Researcher: The target is a carrier domain-containing protein from Paenibacillus mucilaginosus, and the binder is a 64-residue minibinder.

Target sequence: MTTAQLTELQQLAGAALGLPLEVQMALRPETDLRSHNLSSITAIELIIALEEHYGITVPEEELLIENVCTLARLEALVNRYVSD

Starting binder: SEEIKEEIREAYREVMRPILRKILEELEEEFRKMGVSEDEEEKIAFKIYAIFRGEDKEFDELLQ

The predicted pose of the binder on its target:
Amino acid sequence: MTTAQLTELQQLAGAALGLPLEVQMALRPETDLRSHNLSSITAIELIIALEEHYGITVPEEELLIENVCTLARLEALVNRYVSD
Amino acid sequence: SEEIKEEIREAYREVMRPILRKILEELEEEFRKMGVSEDEEEKIAFKIYAIFRGEDKEFDELLQ
């Protein structure tokens, strides 16, 4: 994960989860977002933000908390479904 | 024109997204009252989103 991509994912997660900026900037790729206000509702908002920002559609079978519970998992979704 | 179609698409999404959030909030509260597990509530919520997103795509097709 590049520094630029990490910053983008931190921003998307911070906005969707309602995190203070200092918490947002401290998120690491492996930080469990379930400890940072990830719920079914905020996970859906995070997915919407991810799909809009990267222009992707996450298949229904991939819509799982386990696939969005860390920034590394979000990166994996993006890389798997971004078309060029 | 394509510009009017895009404005309609955006208006549709602006109206529908708050409705989705309200649906999810109301259902989360009702599921909590019923004692539905967090796992089951999450699965249902994601299914509702998948249905909602499918309706957005069908709406886009209508504008063709």

Modeller: Structures and outcomes alike are computed here: each verdict on binding is read off a predicted interface, and nothing has been measured.

Researcher: Start with Phe46Leu, on the binder's second helix. Any binding penalty from it?

Modeller: Yes, a predicted penalty, and a plain one. The binder's Phe46 packs against six target residues: Ala43, Ile44, Ile47, Leu63, Leu64 and Ile65. Leu46 keeps only the last three. The salt bridge from the binder's Lys47 to the target's Glu60 also disappears, while the binder's Arg17 picks up packing on the target's Ile48. The likely reason is size: leucine is greasy enough for this patch but too small to cover all of it. The running best remains the starting design.

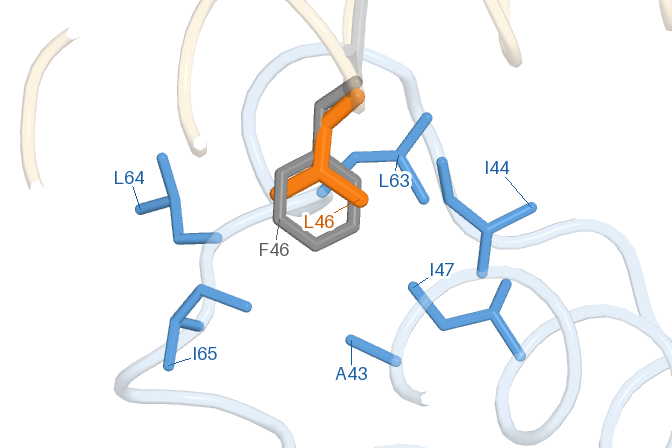
Close-up of Phe46Leu, with the old side chain in gray, the new one in orange and the target's residues in blue, among them Ala43, Ile44, Ile47 and Leu63 to Ile65. Throughout, dashed lines are the polar contacts of just the one model drawn; the description keeps to bonds found in a majority of the models.

Researcher: Next, Arg17Asn, on the first helix. What would you expect if it were applied to the binder and then tested against the target?

Modeller: Expect weaker binding, going by the prediction. Arg17 forms a salt bridge with the target's Glu52, and Asn17 is left with only a marginal contact there. Asparagine is polar but uncharged, so it can't replace that charge pairing, which probably accounts for much of the loss. The binder's Leu24 also stops packing on the target's Ile41. Arg17 stays in the running best.

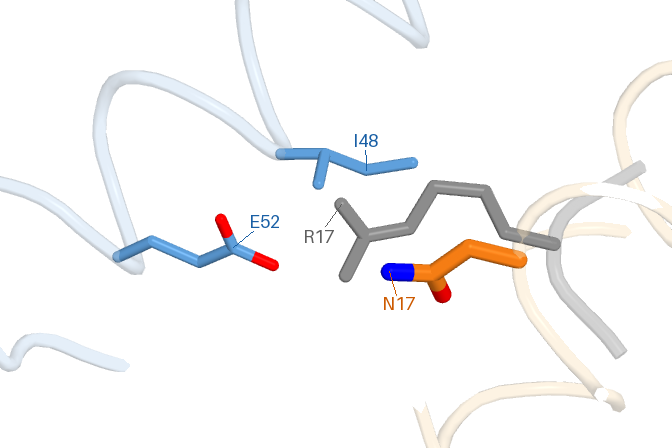
Close-up of Arg17Asn, with the target's Ile48 and Glu52.

Researcher: Now three mutations together: Leu20Lys and Leu24Met on the first helix, and Arg53Phe on the second. Quick question: does the set make the binder bind the target better?

Modeller: No, it is predicted to bind far worse. Before the change, Leu20 sits at the margin of the target's Ile44 and Ile48, and Leu24 packs on Ile41 and Ile44. Arg53 does more: a salt bridge with the target's Glu51, packing on Thr57 and a hydrogen bond to the backbone of Val58. In the variant, the model can't place any of the three new side chains reliably, so there are no new contacts to compare. The blame can't be divided among the three, and none is kept.

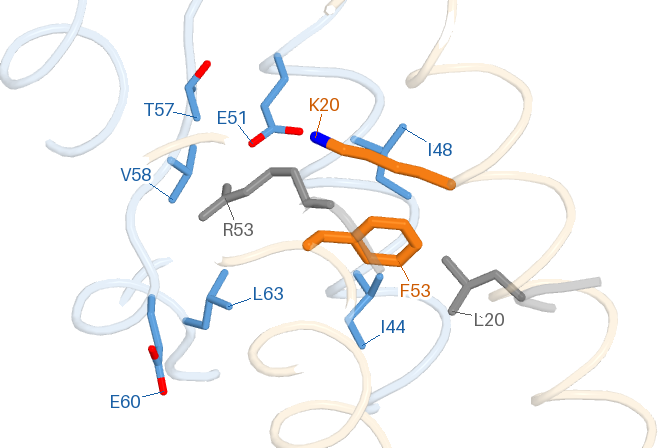
Close-up of Arg53Phe and Leu20Lys, with target residues including Ile44, Ile48, Glu51, Thr57 and Val58.

Researcher: Back to single changes: Arg21Phe, on the first helix. If we swap in that variant, does the binder hold onto the target any differently?

Modeller: Yes, it is predicted to hold on better, by a plain margin. Arg21 makes a salt bridge with the target's Glu45. Phe21 gives that up and packs on Ile41, Ile44, Glu45 and Ile48 instead. The binder's Lys57 also gains a hydrogen bond to the target's Thr57. With three isoleucines within reach, a large greasy ring plausibly gains more than the lost charge pair was worth. Phe21 is carried forward into the new running best.

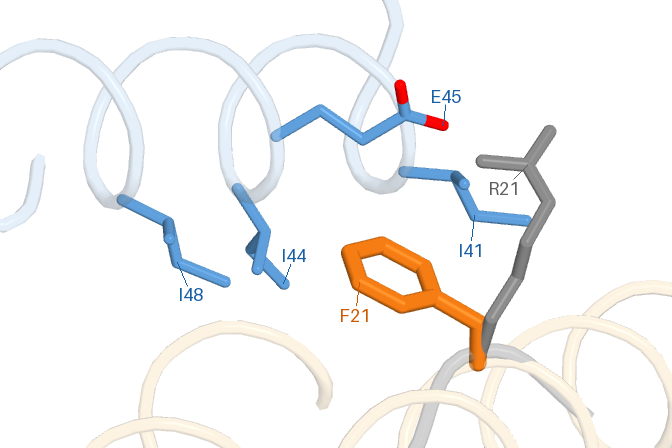
Close-up of Arg21Phe, with the target's Ile41, Ile44, Glu45 and Ile48.

Researcher: Stay at that position and try Phe21His. Does it improve binding to the target?

Modeller: No, it makes predicted binding worse. His21 packs only on the target's Glu45, so all three isoleucine contacts go, along with the hydrogen bond from the binder's Lys57 to the target's Thr57. Histidine is aromatic too, but smaller and more polar than phenylalanine, which probably suits it poorly to a greasy patch. Phe21 stays.

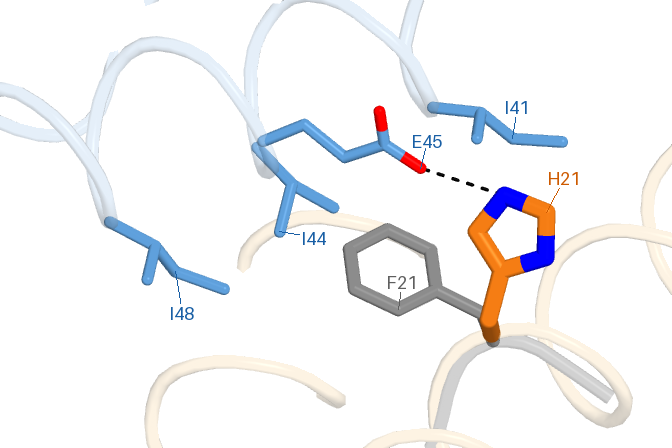
Close-up of Phe21His, with the target's Ile41, Ile44, Glu45 and Ile48.

Researcher: Return to the second helix with Phe46Tyr. Does it undermine what the running best already does well against the target?

Modeller: Yes, it undermines it badly, by the prediction. Yet the contacts change little: Tyr46 still packs on the target's Ala43, Ile44, Ile47, Leu63 and Leu64, and loses only Ile65. The ring is still there, so the added hydroxyl, a polar group among greasy side chains, is the likeliest culprit. The contact list alone doesn't explain so large a drop. Phe46 is retained.

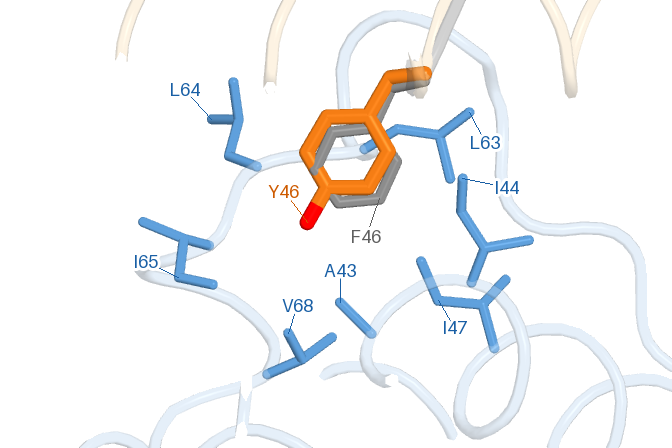
Close-up of Phe46Tyr, with target residues including Ala43, Ile44, Ile47, Leu63, Leu64 and Ile65.

Researcher: On the first helix again, Arg17Pro. Any binding penalty from that one?

Modeller: Yes, a large predicted penalty. Arg17's salt bridge with the target's Glu52 is gone, and Pro17 makes no lasting contact with the target. The hydrogen bond between the binder's Lys57 and the target's Thr57 is lost as well. Proline carries no charge and fits badly inside a helix, so it may disturb the binder's own shape as well as removing the contact. The running best keeps Arg17.

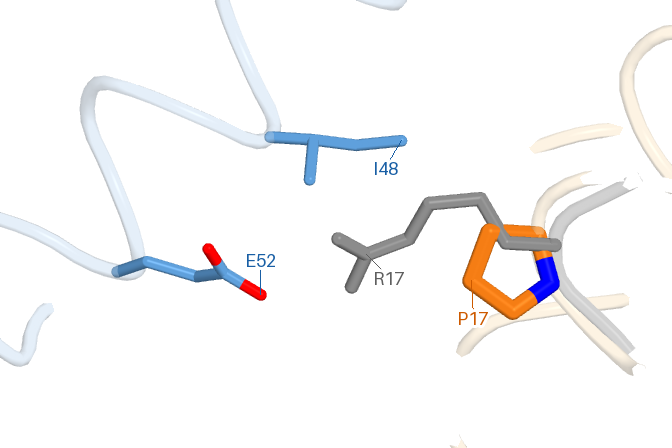
Close-up of Arg17Pro, with the target's Ile48 and Glu52.

Researcher: Glu42Arg reverses a charge on the second helix. What would you expect if it were applied and then tested?

Modeller: Expect roughly unchanged binding, on the prediction. Glu42 packs on the target's Ser40 and Ile65. Arg42 keeps both, adds packing on Arg34 and makes a hydrogen bond to the backbone of Leu38. Nearby, the binder's Ala45 gains contact with the target's Ser40 and Ile44, and the binder's Tyr49 with Glu51. Against that, the binder's Leu24 loses Ile41, and its Phe46 loses Ile47 and Ile65. The gains and losses probably offset each other. With no predicted advantage, the mutation isn't adopted.

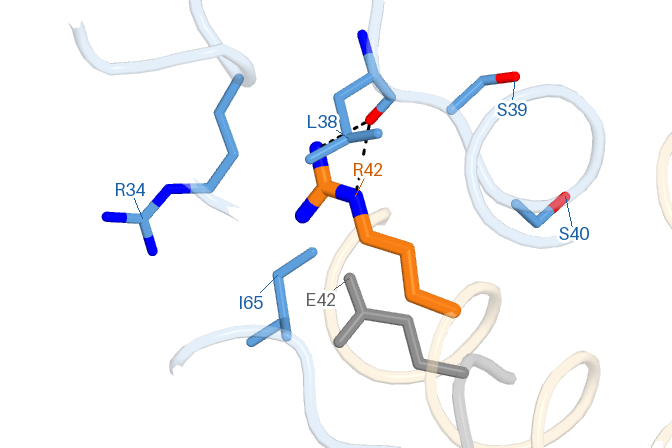
Close-up of Glu42Arg, with target residues including Arg34, Leu38, Ser40 and Ile65.

Researcher: Another set of three: Phe21Arg, Leu24Met and Arg53Gln. Quick question: does it make the binder bind the target better?

Modeller: No, predicted binding is far worse. Phe21 starts out packed on the target's Ile41, Ile44, Glu45 and Ile48, Leu24 on Ile41 and Ile44, and Arg53 holds Glu51, Thr57 and the backbone of Val58. None of the replacements is placed with any certainty, so their contacts can't be read. Arginine at 21 already compared poorly with phenylalanine in the single swap, so some loss is unsurprising, but the shares due to Met24 and Gln53 remain unknown. All three mutations are dropped.

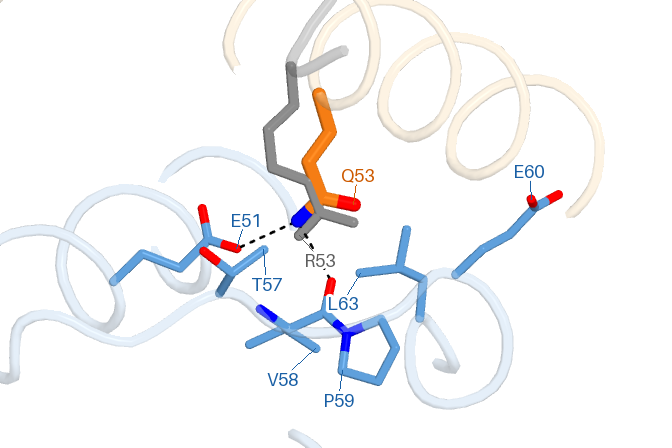
Close-up of Arg53Gln, with target residues including Glu51, Thr57, Val58 and Glu60.

Researcher: Glu41Phe, near the start of the second helix. If we swap it in, does the binder hold onto the target any differently?

Modeller: Yes, it is predicted to hold on better, again by a plain margin. Glu41 makes a hydrogen bond to the target's Ser40. Phe41 trades it for packing on Ser40 and Ile41. The gain probably comes from covering the greasy isoleucine, which glutamate doesn't touch. Phe41 joins Phe21 in the new running best.

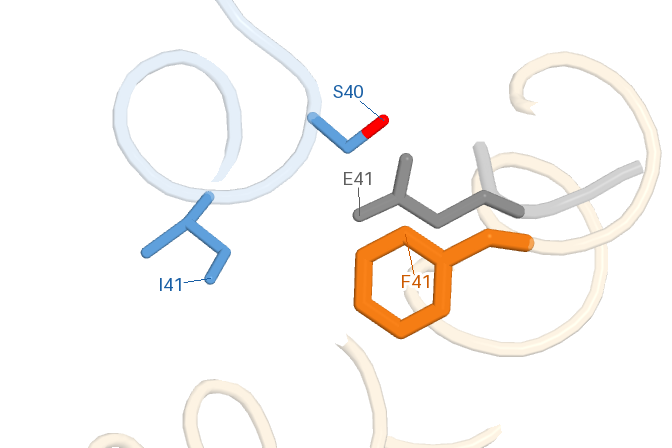
Close-up of Glu41Phe, with the target's Ser40 and Ile41.

Researcher: Glu38Asp, a little earlier on the same helix. Does it improve binding to the target?

Modeller: No, it's predicted to be roughly neutral. Both Glu38 and Asp38 come only marginally close to the target's Ser40. The charge is the same and the side chain is slightly shorter, so with so little contact at stake, little change is reasonable. Glu38 stays.

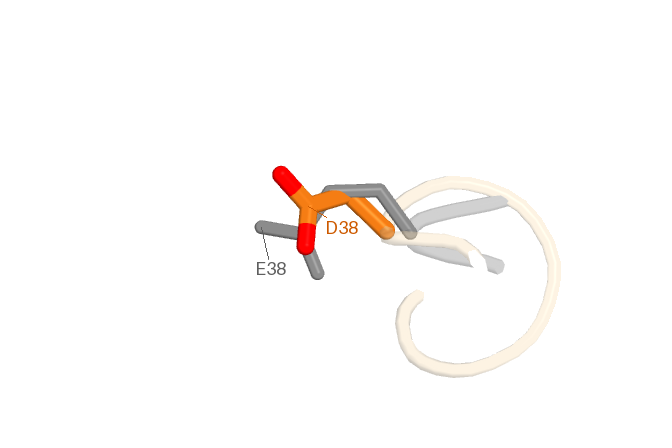
Close-up of Glu38Asp, with no target residue near enough to be drawn.

Researcher: Phe21His again, now that Phe41 is in place. Does it undermine what the running best already does well against the target?

Modeller: Yes, the prediction is again worse binding. This time His21 makes a hydrogen bond to the target's Glu45, but the packing on Ile41, Ile44 and Ile48 is lost as before. One polar contact apparently doesn't repay three greasy ones. The running best still has Phe21.

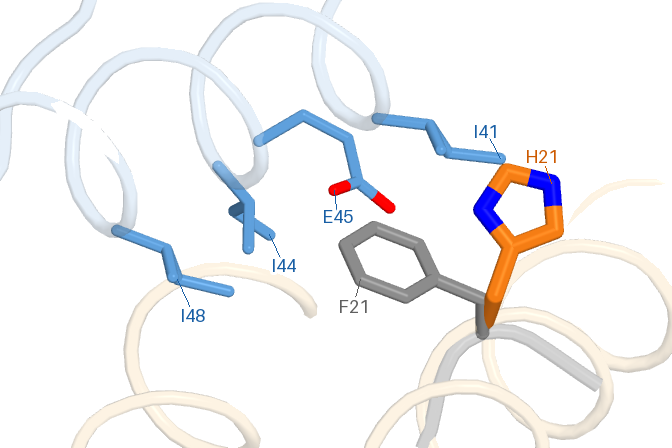
Close-up of Phe21His in the Phe41 background, with the target's Ile41, Ile44, Glu45 and Ile48.

Researcher: Phe41Leu keeps that position greasy but makes it smaller. Any binding penalty?

Modeller: Yes, a plain one in the prediction. Phe41 packs on the target's Ser40 and Ile41, while Leu41 has no stable contact with the target. The binder's Glu28 gains a hydrogen bond to Ser40, which doesn't make up the difference. Leucine is probably too small to cover this spot. Phe41 is kept.

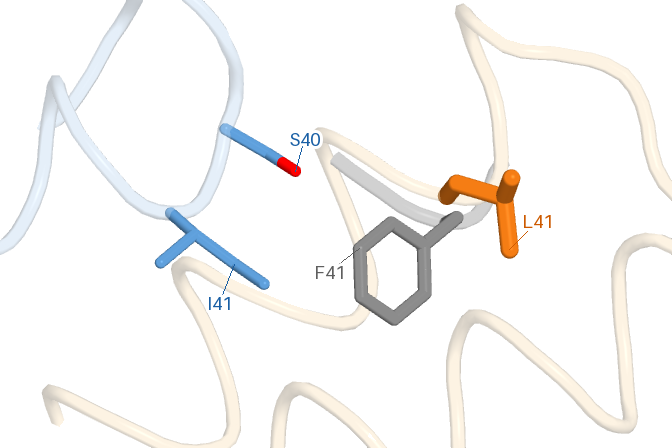
Close-up of Phe41Leu, with the target's Ser40 and Ile41.

Researcher: Ala50Leu, further along the second helix. What would you expect if it were applied and then tested?

Modeller: Expect stronger binding, according to the prediction. Ala50 packs only on the target's Glu60; Leu50 keeps that and adds Leu63. The binder's Phe46 loses its contact with Ala43, a small cost. The larger greasy side chain probably helps by reaching a greasy neighbor that alanine misses. Leu50 is carried forward with Phe21 and Phe41.

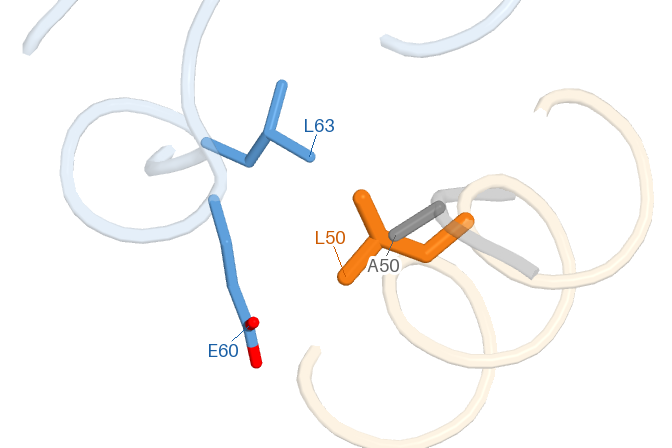
Close-up of Ala50Leu, with the target's Glu60 and Leu63.

Researcher: Glu42Gln removes a charge from a position we've already tested. Quick question: does it make the binder bind the target better?

Modeller: No, predicted binding stays about the same. In this background Glu42 packs on the target's Ile65 and makes a hydrogen bond to its backbone. Gln42 loses that bond but packs on Ser40 as well as Ile65, and the binder's Glu38 gains a hydrogen bond to Ser40. The exchange looks even, so the running best is unchanged.

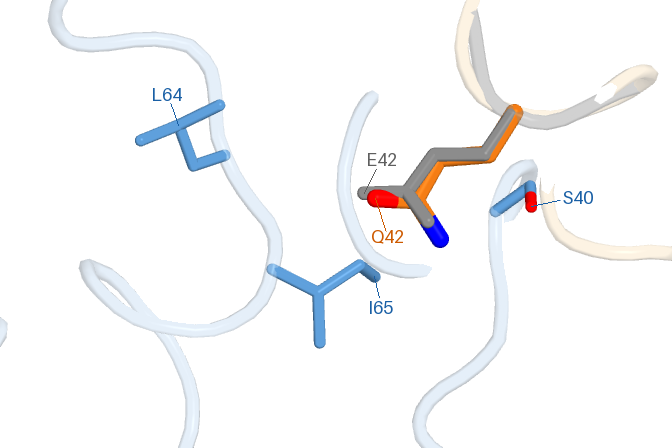
Close-up of Glu42Gln, with the target's Ser40, Leu64 and Ile65.

Researcher: Three more together, late on the second helix: Phe52Tyr, Gly54Asp and Glu55Ala. If we swap them in, does the binder hold onto the target any differently?

Modeller: Yes, it is predicted to hold on better, by a plain margin, but the contacts don't say why. None of the three original residues has a steady contact with the target. Afterwards, Tyr52 only grazes Ile48, and Asp54 and Ala55 still touch nothing. The binder's Arg53 even loses its packing on the target's Thr57. No single mutation can take the credit, so all three are carried forward as a set.

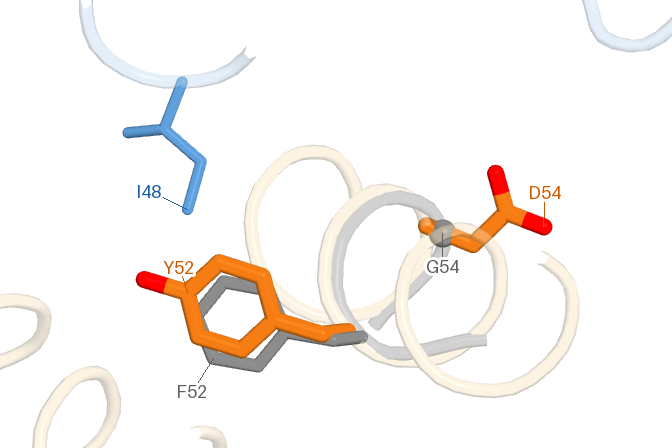
Close-up of Phe52Tyr and Gly54Asp, with the target's Ile48.

Researcher: Arg53Thr, right beside them. Does it improve binding to the target?

Modeller: No, it makes predicted binding worse. Arg53 forms a salt bridge with the target's Glu51 and a hydrogen bond to the backbone of Val58. Thr53 has no lasting contact with the target, and the binder's Phe46 also loses Ile47. Threonine is short and uncharged, so it probably can't replace either interaction. Arg53 stays.

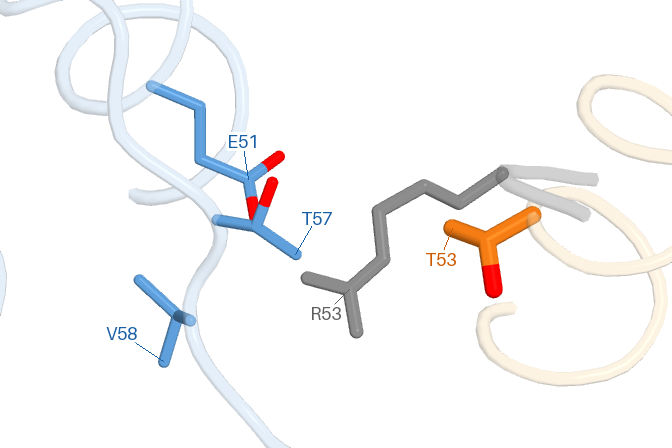
Close-up of Arg53Thr, with the target's Glu51, Thr57 and Val58.

Researcher: Which design comes out best overall?

Modeller: The one carrying Arg21Phe, Glu41Phe, Ala50Leu and the set Phe52Tyr, Gly54Asp and Glu55Ala. It is predicted to bind far better than the starting design.

Final binder: SEEIKEEIREAYREVMRPILFKILEELEEEFRKMGVSEDEFEKIAFKIYLIYRDADKEFDELLQ

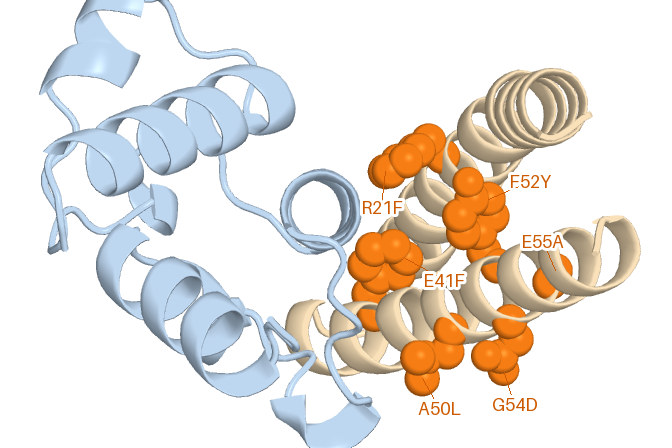
The whole final complex, with the target in pale blue, the binder in pale orange and the side chains that differ from the start as orange spheres.

Researcher: So what does this target want from a binder?

Modeller: The predictions favor large greasy side chains over its greasy patch, with positive charges at the acidic edge. Position 46 is best as phenylalanine: leucine covers less, and tyrosine fares far worse. Position 21 also favors phenylalanine, over arginine and over histidine in both backgrounds, facing the target's Ile41, Ile44 and Ile48. At position 41, phenylalanine is preferred to glutamate and leucine, and at position 50, leucine is preferred to alanine.

Around that patch, arginine is favored at 17, where asparagine and proline both lose. In the final model it pairs with the target's Glu45 rather than Glu52. Arginine is also favored at 53, facing Glu51 and the backbone of Val58. Threonine there is worse on its own; phenylalanine and glutamine were tried only within failing sets, so their own effects are unclear.

Some positions are forgiving. Glutamate, arginine and glutamine are predicted to do about equally well at 42, as are glutamate and aspartate at 38. Leu20 and Leu24 were changed only in groups, so keeping them is the cautious choice, not a proven need. The gain from the set at 52, 54 and 55 is best treated as shared and unexplained.

What to avoid, on these predictions, is shrinking or adding polarity to the side chains over the isoleucines and leucines, removing the arginines that face the target's glutamates, or placing proline at position 17 in the first helix.